The surface this binder covers, on a metallo-beta-lactamase superfamily protein from Mycobacteriales, is a stretch of helices and loops where aromatic and nonpolar side chains lie among charged ones. The binder, a 76-residue minibinder, meets it with its second and fourth helices.

Target sequence: MAEPFREIAPGLFWLGDCLKFEYGDEIWHGHVSTYLVVGDERTLLLDTGHPAHWGVVESALDELLGDRPLDFVLPTHPEMPHAGNLPHLARKYPGLTVVGDTRDYHLYYPQLAERLAPTPVGERIDLGGREIHVLPAIWRDLPNTVWAFDTGSGVMFVADGFSYSHHHFNGECRLYSSELPQAPDLEQTVFLNERALFWTRHVDSGHSEPDLEALFERYRPTLVAPAHGSVIDRLDEMVELLKTGMAESRKQNRLVAAQWAPTDGTR

Starting binder: RRFEFLYGLDVEDLIYKVHGQLWEFKINGDADPEDLEELMEILEYHYDKNPDDEDARYYAAFLYFQAFYLREFFRN

Predicted structure:
């Protein structure tokens, strides 16, 4: 059976599960990824997963951490797939601190207020033998969205940037972009871009490309880890496809109506 | 009212229905501020009726602020 996680570099683990979307007559999948980074001294979970996936996330954390605590959680932005398990995490790990751009989190969950440690863009979080650098989100859906970089693995975490749909059979989650049974196509990238990064329908995304290029030149990521979609291991090819998808979102300026995935299981 | 059925949902169903509805409003660009105000009233009701359920209050408050931001985005 598929494990609840995949180690994508030493001390870096990819967790999570798929949410399903109806698109025309099809069901498409968007992975809701979380990433566990284990340093010599401290541990950090990047994003929390959707509440529907708590069982998968908890099972992975139990196996990977054992008796070791989770010290930090970094929600990349305050949406249900990325912050929805904060109550579960806070109860499971009494010493947990919430880092990143934590604007307004005390309003959502007042009991969390003393556990917030704002760590804005430009700051670093030392885990022992590796750091998490908090990065500007070049492609973002919310003002307080952040990206991150793990110095231990060279992986850049890009939140809703670089997200795309993929189609797979049950049990085939946690495939790299190069491992997908079908390579993602332009329509799949447009689907998520125009929904997660809705501004791309109205603004020329080409204005952000120099900042993206500068960020990639500075950090030279080995992998790109989006919140939705597979971890990207063929960067040149995927980067060009995703830039094209963002440009195409602007040209279409018409959406097929989308609905949340069928809920006959309520989850 | 359009969303009357949401008053009777438990927390898990409320999360799915409201999160999905807000997402549809955002991506389809067709949110009526009065619909968003109705969702905010319902979320406030769920918040208030669950004084000892931290999860219910977290999710109600979280979704309330998301509805509020969308209403402000779609106002003229």
């Amino acid at each position: 059976m598929a494990e609840p996680f995949r180690e994508i570099a030493p001390g870096l683990f990819w967790l999570g599960d798929c949410l399903k979307f109806e698109y025309g007559d099809e069901i498409w999948h968007g992975h809701v990824s979380t990433y566990l980074v284990v340093g010599d001294e401290r541990t950090l979970l990047l994003d929390t997963g959707h509440p529907a996936h708590w069982g998968v996330v908890e099972s992975a954390l139990d196996e990977l951490l054992g008796d070791r605590p989770l010290d930090f959680v970094l929600p990349t932005h305050p949406e249900m797939p990325h912050a929805g398990n904060l109550p579960h995490l806070a109860r499971k790990y009494p010493g947990l601190t919430v880092v990143g751009d934590t604007r307004d989190y005390h309003l959502y969950y007042p009991q969390l207020a003393e556990r917030l440690a704002p760590t804005p863009v430009g700051e670093r979080i030392d885990l022992g033998g590796r750091e998490i650098h908090v990065l500007p989100a070049i492609w973002r859906d919310l003002p307080n969205t952040v990206w991150a970089f793990d110095t231990g693995s060279g992986v850049m975490f890009v939140a809703d940037g670089f997200s795309y749909s993929h189609h797979h059979f049950n049990g085939e989650c946690r495939l790299y972009s190069s491992e997908l049974p079908q390579a993602p196509d332009l329509e799949q990238t447009v689907f998520l871009n125009e929904r997660a990064l809705f501004w791309t329908r109205h603004v020329d995304s080409g204005h952000s490309e120099p900042d993206l290029e500068a960020l990639f030149e500075r950090y030279r990521p080995t992998l790109v880890a989006p919140a939705h979609g597979s971890v990207i291991d063929r960067l040149d090819e995927m980067v060009e496809l995703l830039k094209t998808g963002m440009a195409e979102s602007r040209k279409q300026n018409r959406l097929v109506a989308a609905q949340w995935a069928p809920t006959d299981g309520t989850r | 009212r359009r969303f009357e059925f949401l008053y009777g949902l438990d927390v898990e169903d409320l999360i799915y229905k409201v999160h999905g509805q807000l997402w549809e409003f955002k991506i389809n660009g067709d949110a009526d501020p009065e619909d968003l105000e109705e969702l905010m009233e319902i979320l406030e009701y769920h918040y208030d009726k669950n004084p000892d359920d931290e999860d219910a209050r977290y999710y109600a408050a979280f979704l309330y602020f998301q509805a509020f931001y969308l209403r402000e985005f779609f106002r003229n």

All structures and binding effects here are model predictions, not experimental findings.

## Mutant 1: Y58E

Problem. Binder Y58, on helix 4, lies against target P87, Y108 and Y109 and hydrogen-bonds to the backbone of A83. True or false: Y58E is predicted to cost the binder some binding.

Solution. True, predicted binding drops, and the start remains the running best. The mutant cannot be placed reliably on the target. A short, charged glutamate probably cannot stand in for a ring among proline and tyrosines.

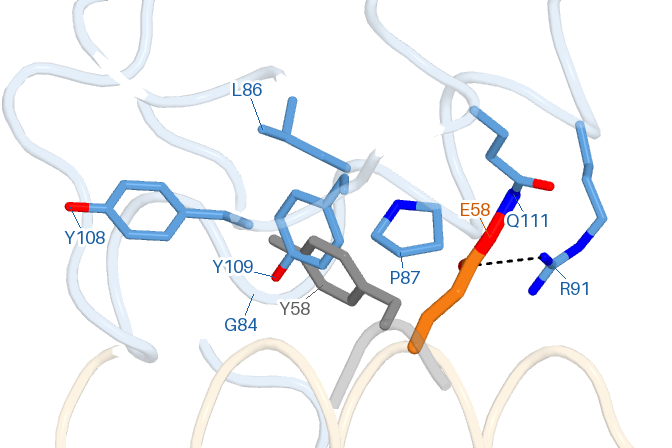
Y58E near target P87, Y108 and Y109, with the old side chain gray, the new one orange and target residues blue. The close-ups each come from a single predicted structure, whose polar contacts are dashed; the description keeps to bonds found in a majority of the models.

## Mutant 2: Q66L

Problem. Binder Q66 hydrogen-bonds to the backbone of target P78. Is Q66L predicted to bind more strongly?

Solution. No, it appears comparable in the prediction and is not kept. Leucine loses the hydrogen bond and only grazes target P78 and E79. Either that bond contributes little, or new packing along binder helix 2 compensates.

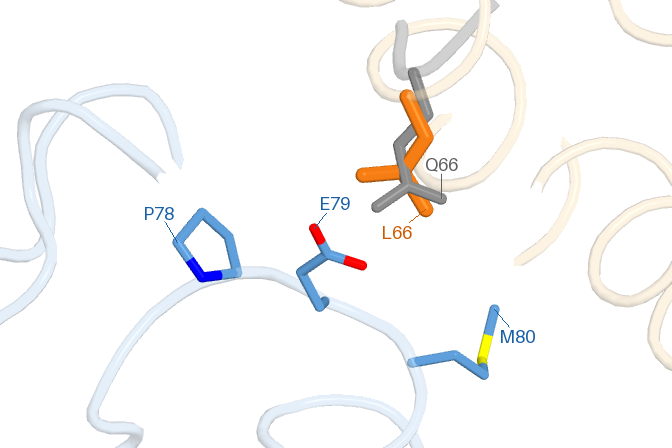
Q66L beside target P78, E79 and M80.

## Mutant 3: Y16W/Y58V

Problem. Binder Y16 touches target A52, W260 and T263, while binder Y58 rests against target P87, Y108 and Y109. Would Y16W/Y58V be expected to bind less well than the running best?

Solution. Yes, weaker binding is predicted, and the pair is dropped. No dependable arrangement emerges. Valine may be too small to replace the ring at 58, though the bulkier tryptophan could also be responsible.

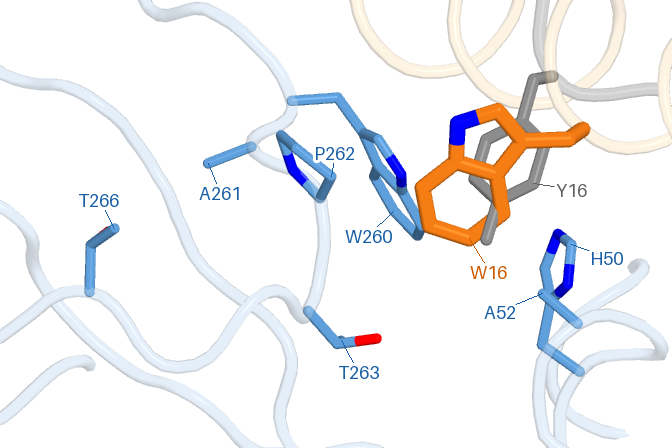
Y16W near target A52, W260 and T263.

## Mutant 4: W23F/I27Q/Y59R/F62W

Problem. Binder W23 and I27 both touch target R195, with W23 also reaching F21. Binder Y59 contacts target P51, M80 and G84, and binder F62 covers target P78 through M80 and Y108. True or false: W23F/I27Q/Y59R/F62W would cost predicted binding.

Solution. True, the model favors the running best. The mutant's placement is uncertain. Burying arginine or crowding in tryptophan beside target M80 could be costly, but no single replacement can be blamed.

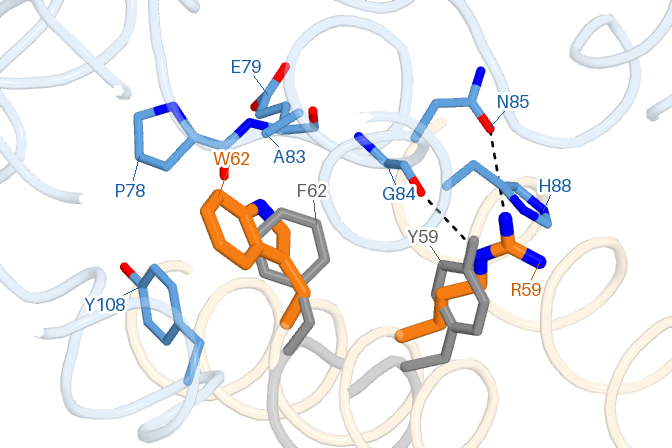
F62W and Y59R near target P78, E79, G84 and Y108.

## Mutant 5: D55E

Problem. Binder D55 forms a salt bridge with target R91. Is D55E predicted to bind more strongly?

Solution. No, its modelled binding appears comparable, so aspartate stays. Glutamate makes the same bridge, suggesting that the flexible arginine accommodates either length of acid.

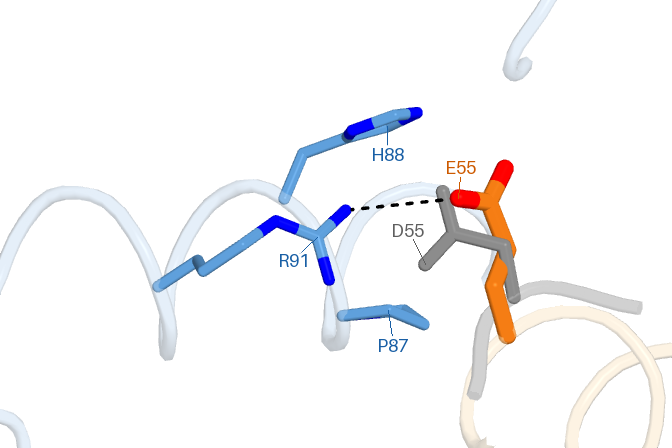
D55E beside target P87, H88 and R91.

## Mutant 6: E12D/E54K

Problem. Binder E12 forms a salt bridge with target R267, and binder E54 leans on target Q111. Would E12D/E54K be expected to bind less well than the running best?

Solution. No, comparable binding is predicted, and neither replacement is kept. D12 loses steady contact, while K54 still touches target Q111. A bridge to the target's terminal residue may be worth little, and neutral glutamine seems to accept either charge nearby.

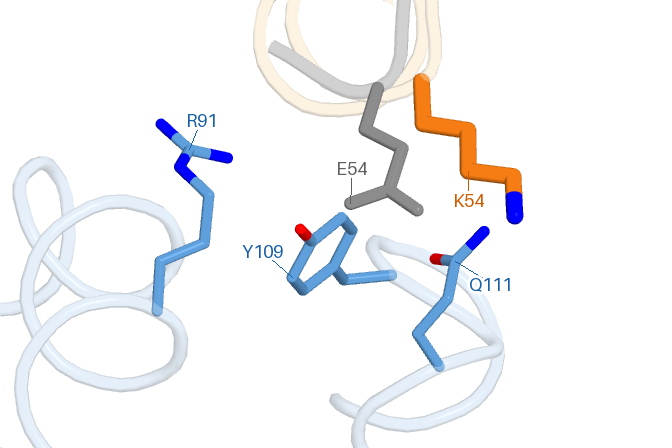
E54K near target R91, Y109 and Q111.

## Mutant 7: K26E/I27M

Problem. Binder K26 pairs with target E79 and touches F198. Binder I27 lies against target R195, with a backbone hydrogen bond to R201. True or false: K26E/I27M would cost predicted binding.

Solution. False; predicted binding is retained, though the pair is not adopted. E26 puts a negative charge near target E79, while M27 packs and makes a backbone hydrogen bond with target R195. Both effects may be small, or they may cancel.

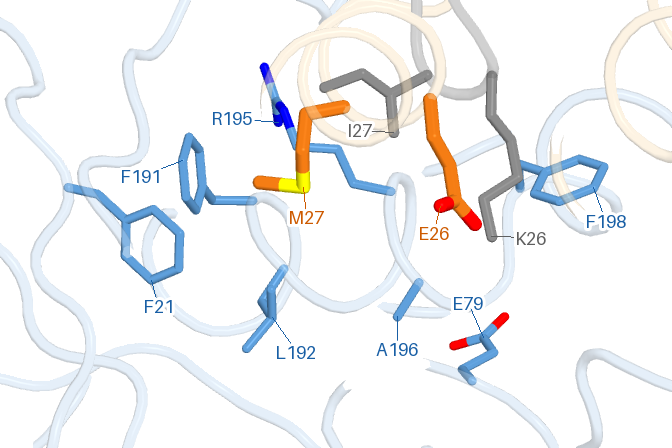
I27M and K26E near target E79, F191, L192 and R195.

## Mutant 8: Y59W/F62L

Problem. Binder Y59 touches target P51 and M80 and hydrogen-bonds to the G84 backbone. Binder F62 covers target P78 through M80 and Y108. Is Y59W/F62L predicted to bind more strongly?

Solution. Yes, its predicted binding is stronger, and it becomes the running best. W59 keeps the hydrogen bond, presumably through its ring NH, and extends to target P87 and H88. L62 stays against target P78, M80 and Y108. The larger ring and smaller neighbor may fill this surface better together, but their contributions are not separated.

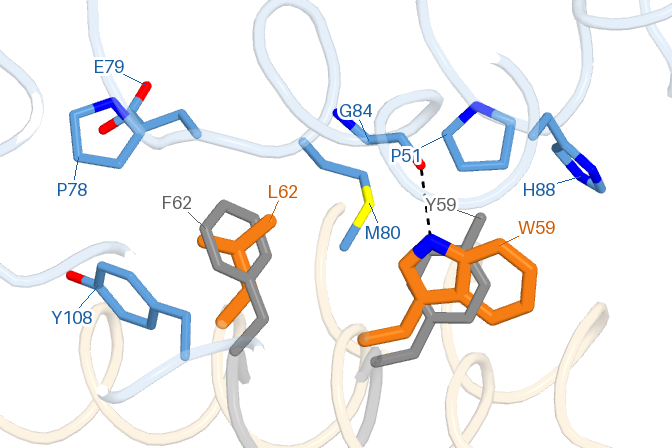
Y59W and F62L among target P51, P78, M80, G84 and H88.

## Mutant 9: Y16F/I27V/E54Y/L63W

Problem. Binder Y16 now touches target L19, A52 and T263. Binder I27 meets target R195, binder E54 meets target Y109 and Q111, and binder L63 meets target M80. Would Y16F/I27V/E54Y/L63W be expected to bind less well than the running best?

Solution. Yes, much weaker binding is predicted, and the mutant is discarded. It has no trustworthy docked structure. Tryptophan at 63 might crowd target M80, but the other replacements remain suspects.

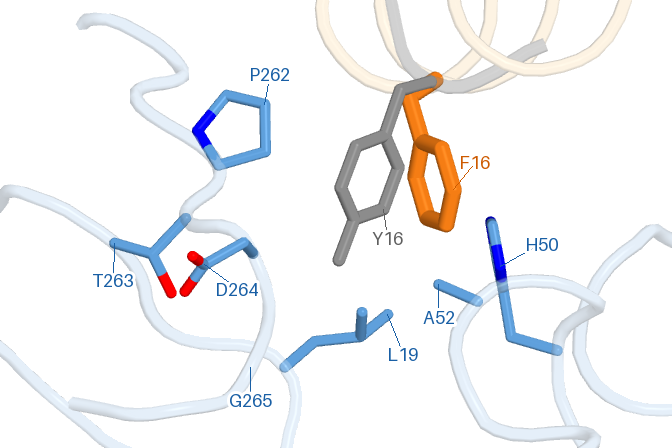
Y16F, laid onto the earlier design's pose, near target L19, A52 and T263.

## Mutant 10: A61T

Problem. Binder A61 only brushes target Y108. True or false: A61T would cost predicted binding.

Solution. False; it gains predicted binding and becomes the running best. Threonine rests properly against target Y108, so its extra bulk probably closes a gap that alanine leaves.

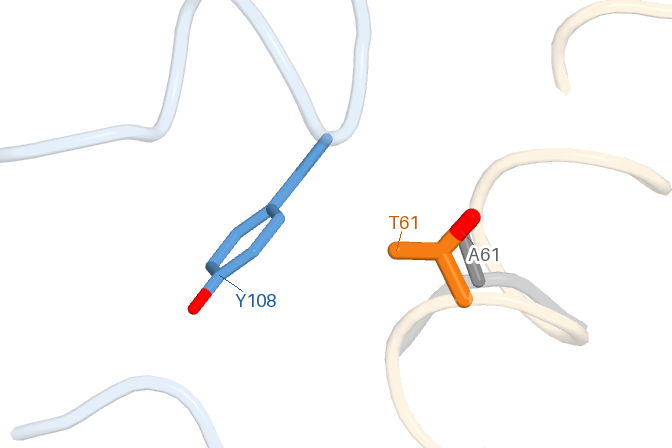
A61T beside target Y108.

## Mutant 11: I27M

Problem. Binder I27 now touches target F21, R195 and A258, with a backbone hydrogen bond to R195. Is I27M alone predicted to bind more strongly?

Solution. Yes, its modelled binding appears stronger, and it is carried forward. Methionine keeps the hydrogen bond and reaches target F191 and L192, a nonpolar patch that likely suits its long, unbranched chain. K26E may have masked this benefit in mutant 7, although the surrounding binder has also changed.

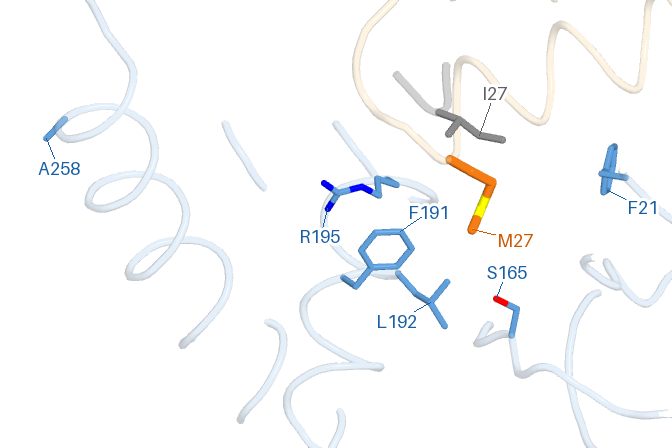
I27M near target F21, F191, L192 and R195.

## Mutant 12: G29W

Problem. Binder G29, in a loop, makes only glancing contact with target R195 and R201. Would G29W be expected to bind less well than the running best?

Solution. No, comparable binding is predicted, and glycine stays. Tryptophan settles against target F198 and R201, yet the added contact brings no clear predicted gain. The contacts do not explain why.

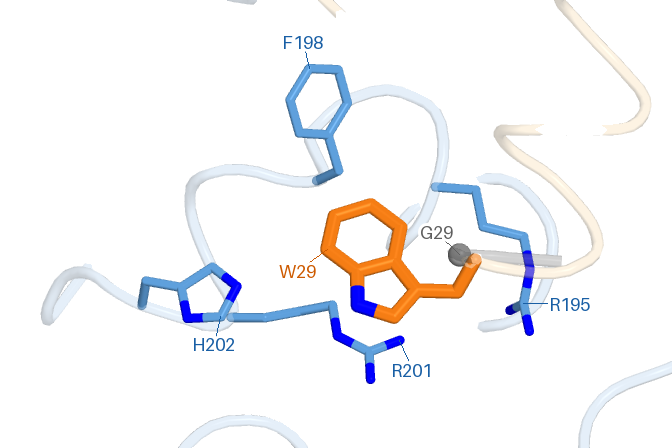
G29W near target R195, F198 and R201.

## Mutant 13: G20L/W23Q/Y69R/F73R

Problem. Binder G20 has no lasting target contact, and binder W23 touches target F21. Binder Y69 meets target L142, and binder F73 meets target F198 and H202. True or false: G20L/W23Q/Y69R/F73R would cost predicted binding.

Solution. False; predicted binding rises, and all four replacements enter the running best. The binder shifts, with L20 reaching target L19 and F21 and Q23 still touching F21. R69 forms a salt bridge with target E79, and R73 hydrogen-bonds to the target R195 backbone. The arginines retain packing on target L142 and F198 respectively, plausibly because their long stems cover nonpolar surface while their tips find polar partners. The credit belongs to the set.

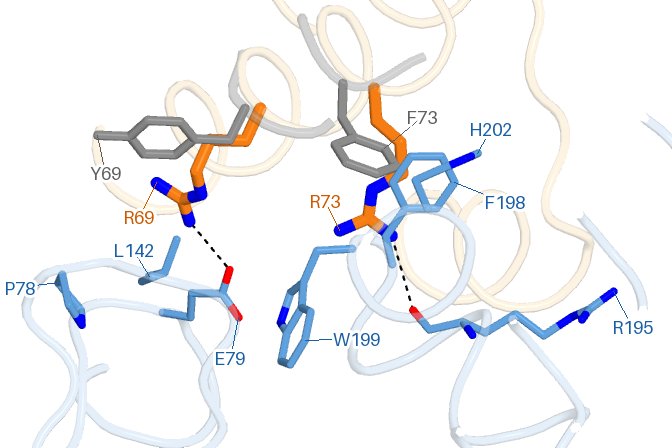
F73R and Y69R near target E79, L142, R195 and F198.

## Mutant 14: Y58M/L63Y

Problem. Binder Y58 is nestled among target A83, L86, P87, Y108 and Y109, and binder L63 touches target M80. Is Y58M/L63Y predicted to bind more strongly?

Solution. No, it is predicted to bind far more weakly and is set aside. The model finds no convincing placement. Methionine is nonpolar but lacks tyrosine's ring and hydroxyl, and a ring at 63 may be too bulky. Either could matter.

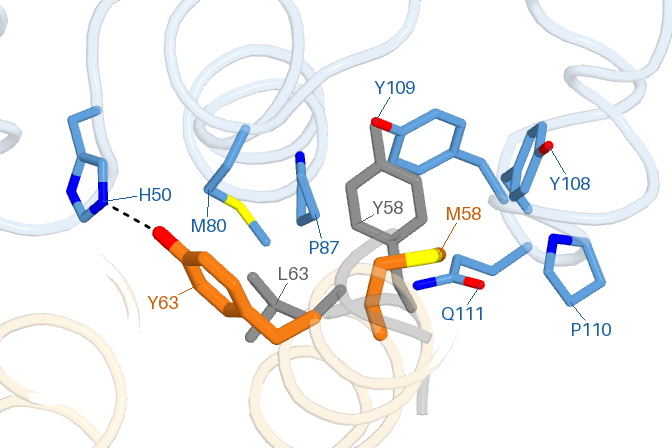
Y58M and L63Y near target M80, P87, Y108 and Y109.

## Mutant 15: K26R/Y58Q/F65Y/R69K

Problem. Binder K26 touches target R195, binder Y58 and F65 both meet target Y108, and binder R69 pairs with target E79. Would K26R/Y58Q/F65Y/R69K be expected to bind less well than the running best?

Solution. Yes, far weaker binding is predicted, and the running best stands. The complex is again poorly defined. Y58Q is the likeliest cause, since the other replacements are conservative and every mutant lacking Y58 fares worse, but it is not isolated here.

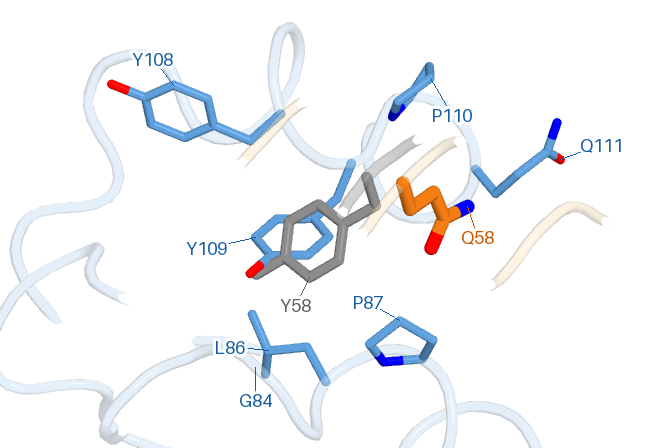
Y58Q near target L86, P87, Y108 and Y109.

## What the target wants

The overall best is mutant 13, carrying G20L/W23Q/I27M/Y59W/A61T/F62L/Y69R/F73R. It is predicted to bind far better than the start, with a confidently modelled interface.

Final binder: RRFEFLYGLDVEDLIYKVHLQLQEFKMNGDADPEDLEELMEILEYHYDKNPDDEDARYWATLLYFQAFRLRERFRN

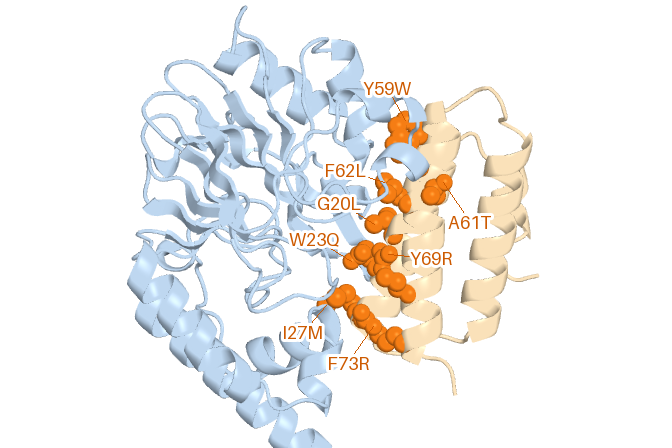
The final complex, with the target pale blue, the binder pale orange and side chains that differ from the start as orange spheres.

The predictions favor an aromatic center on binder helix 4. Tyrosine at 58 and tryptophan at 59 both pack against target P87 and hydrogen-bond to the nearby backbone. Around them, binder T61 meets target Y108, and leucines at 62 and 63 cover target M80. On helix 2, methionine is favored at 27, reaching target F191 and L192. Leucine at 20, glutamine at 23 and arginines at 69 and 73 are favored as a group, joining nonpolar packing to polar bonds. Either acid at 55 serves target R91.

The predictions argue most consistently against replacing binder Y58. Large rings at 63, and arginine at 59 with tryptophan at 62, also deserve caution, though they appear only alongside other replacements. The changes tried at binder positions 12, 29 and 66, and lysine at 54, bring no clear predicted gain.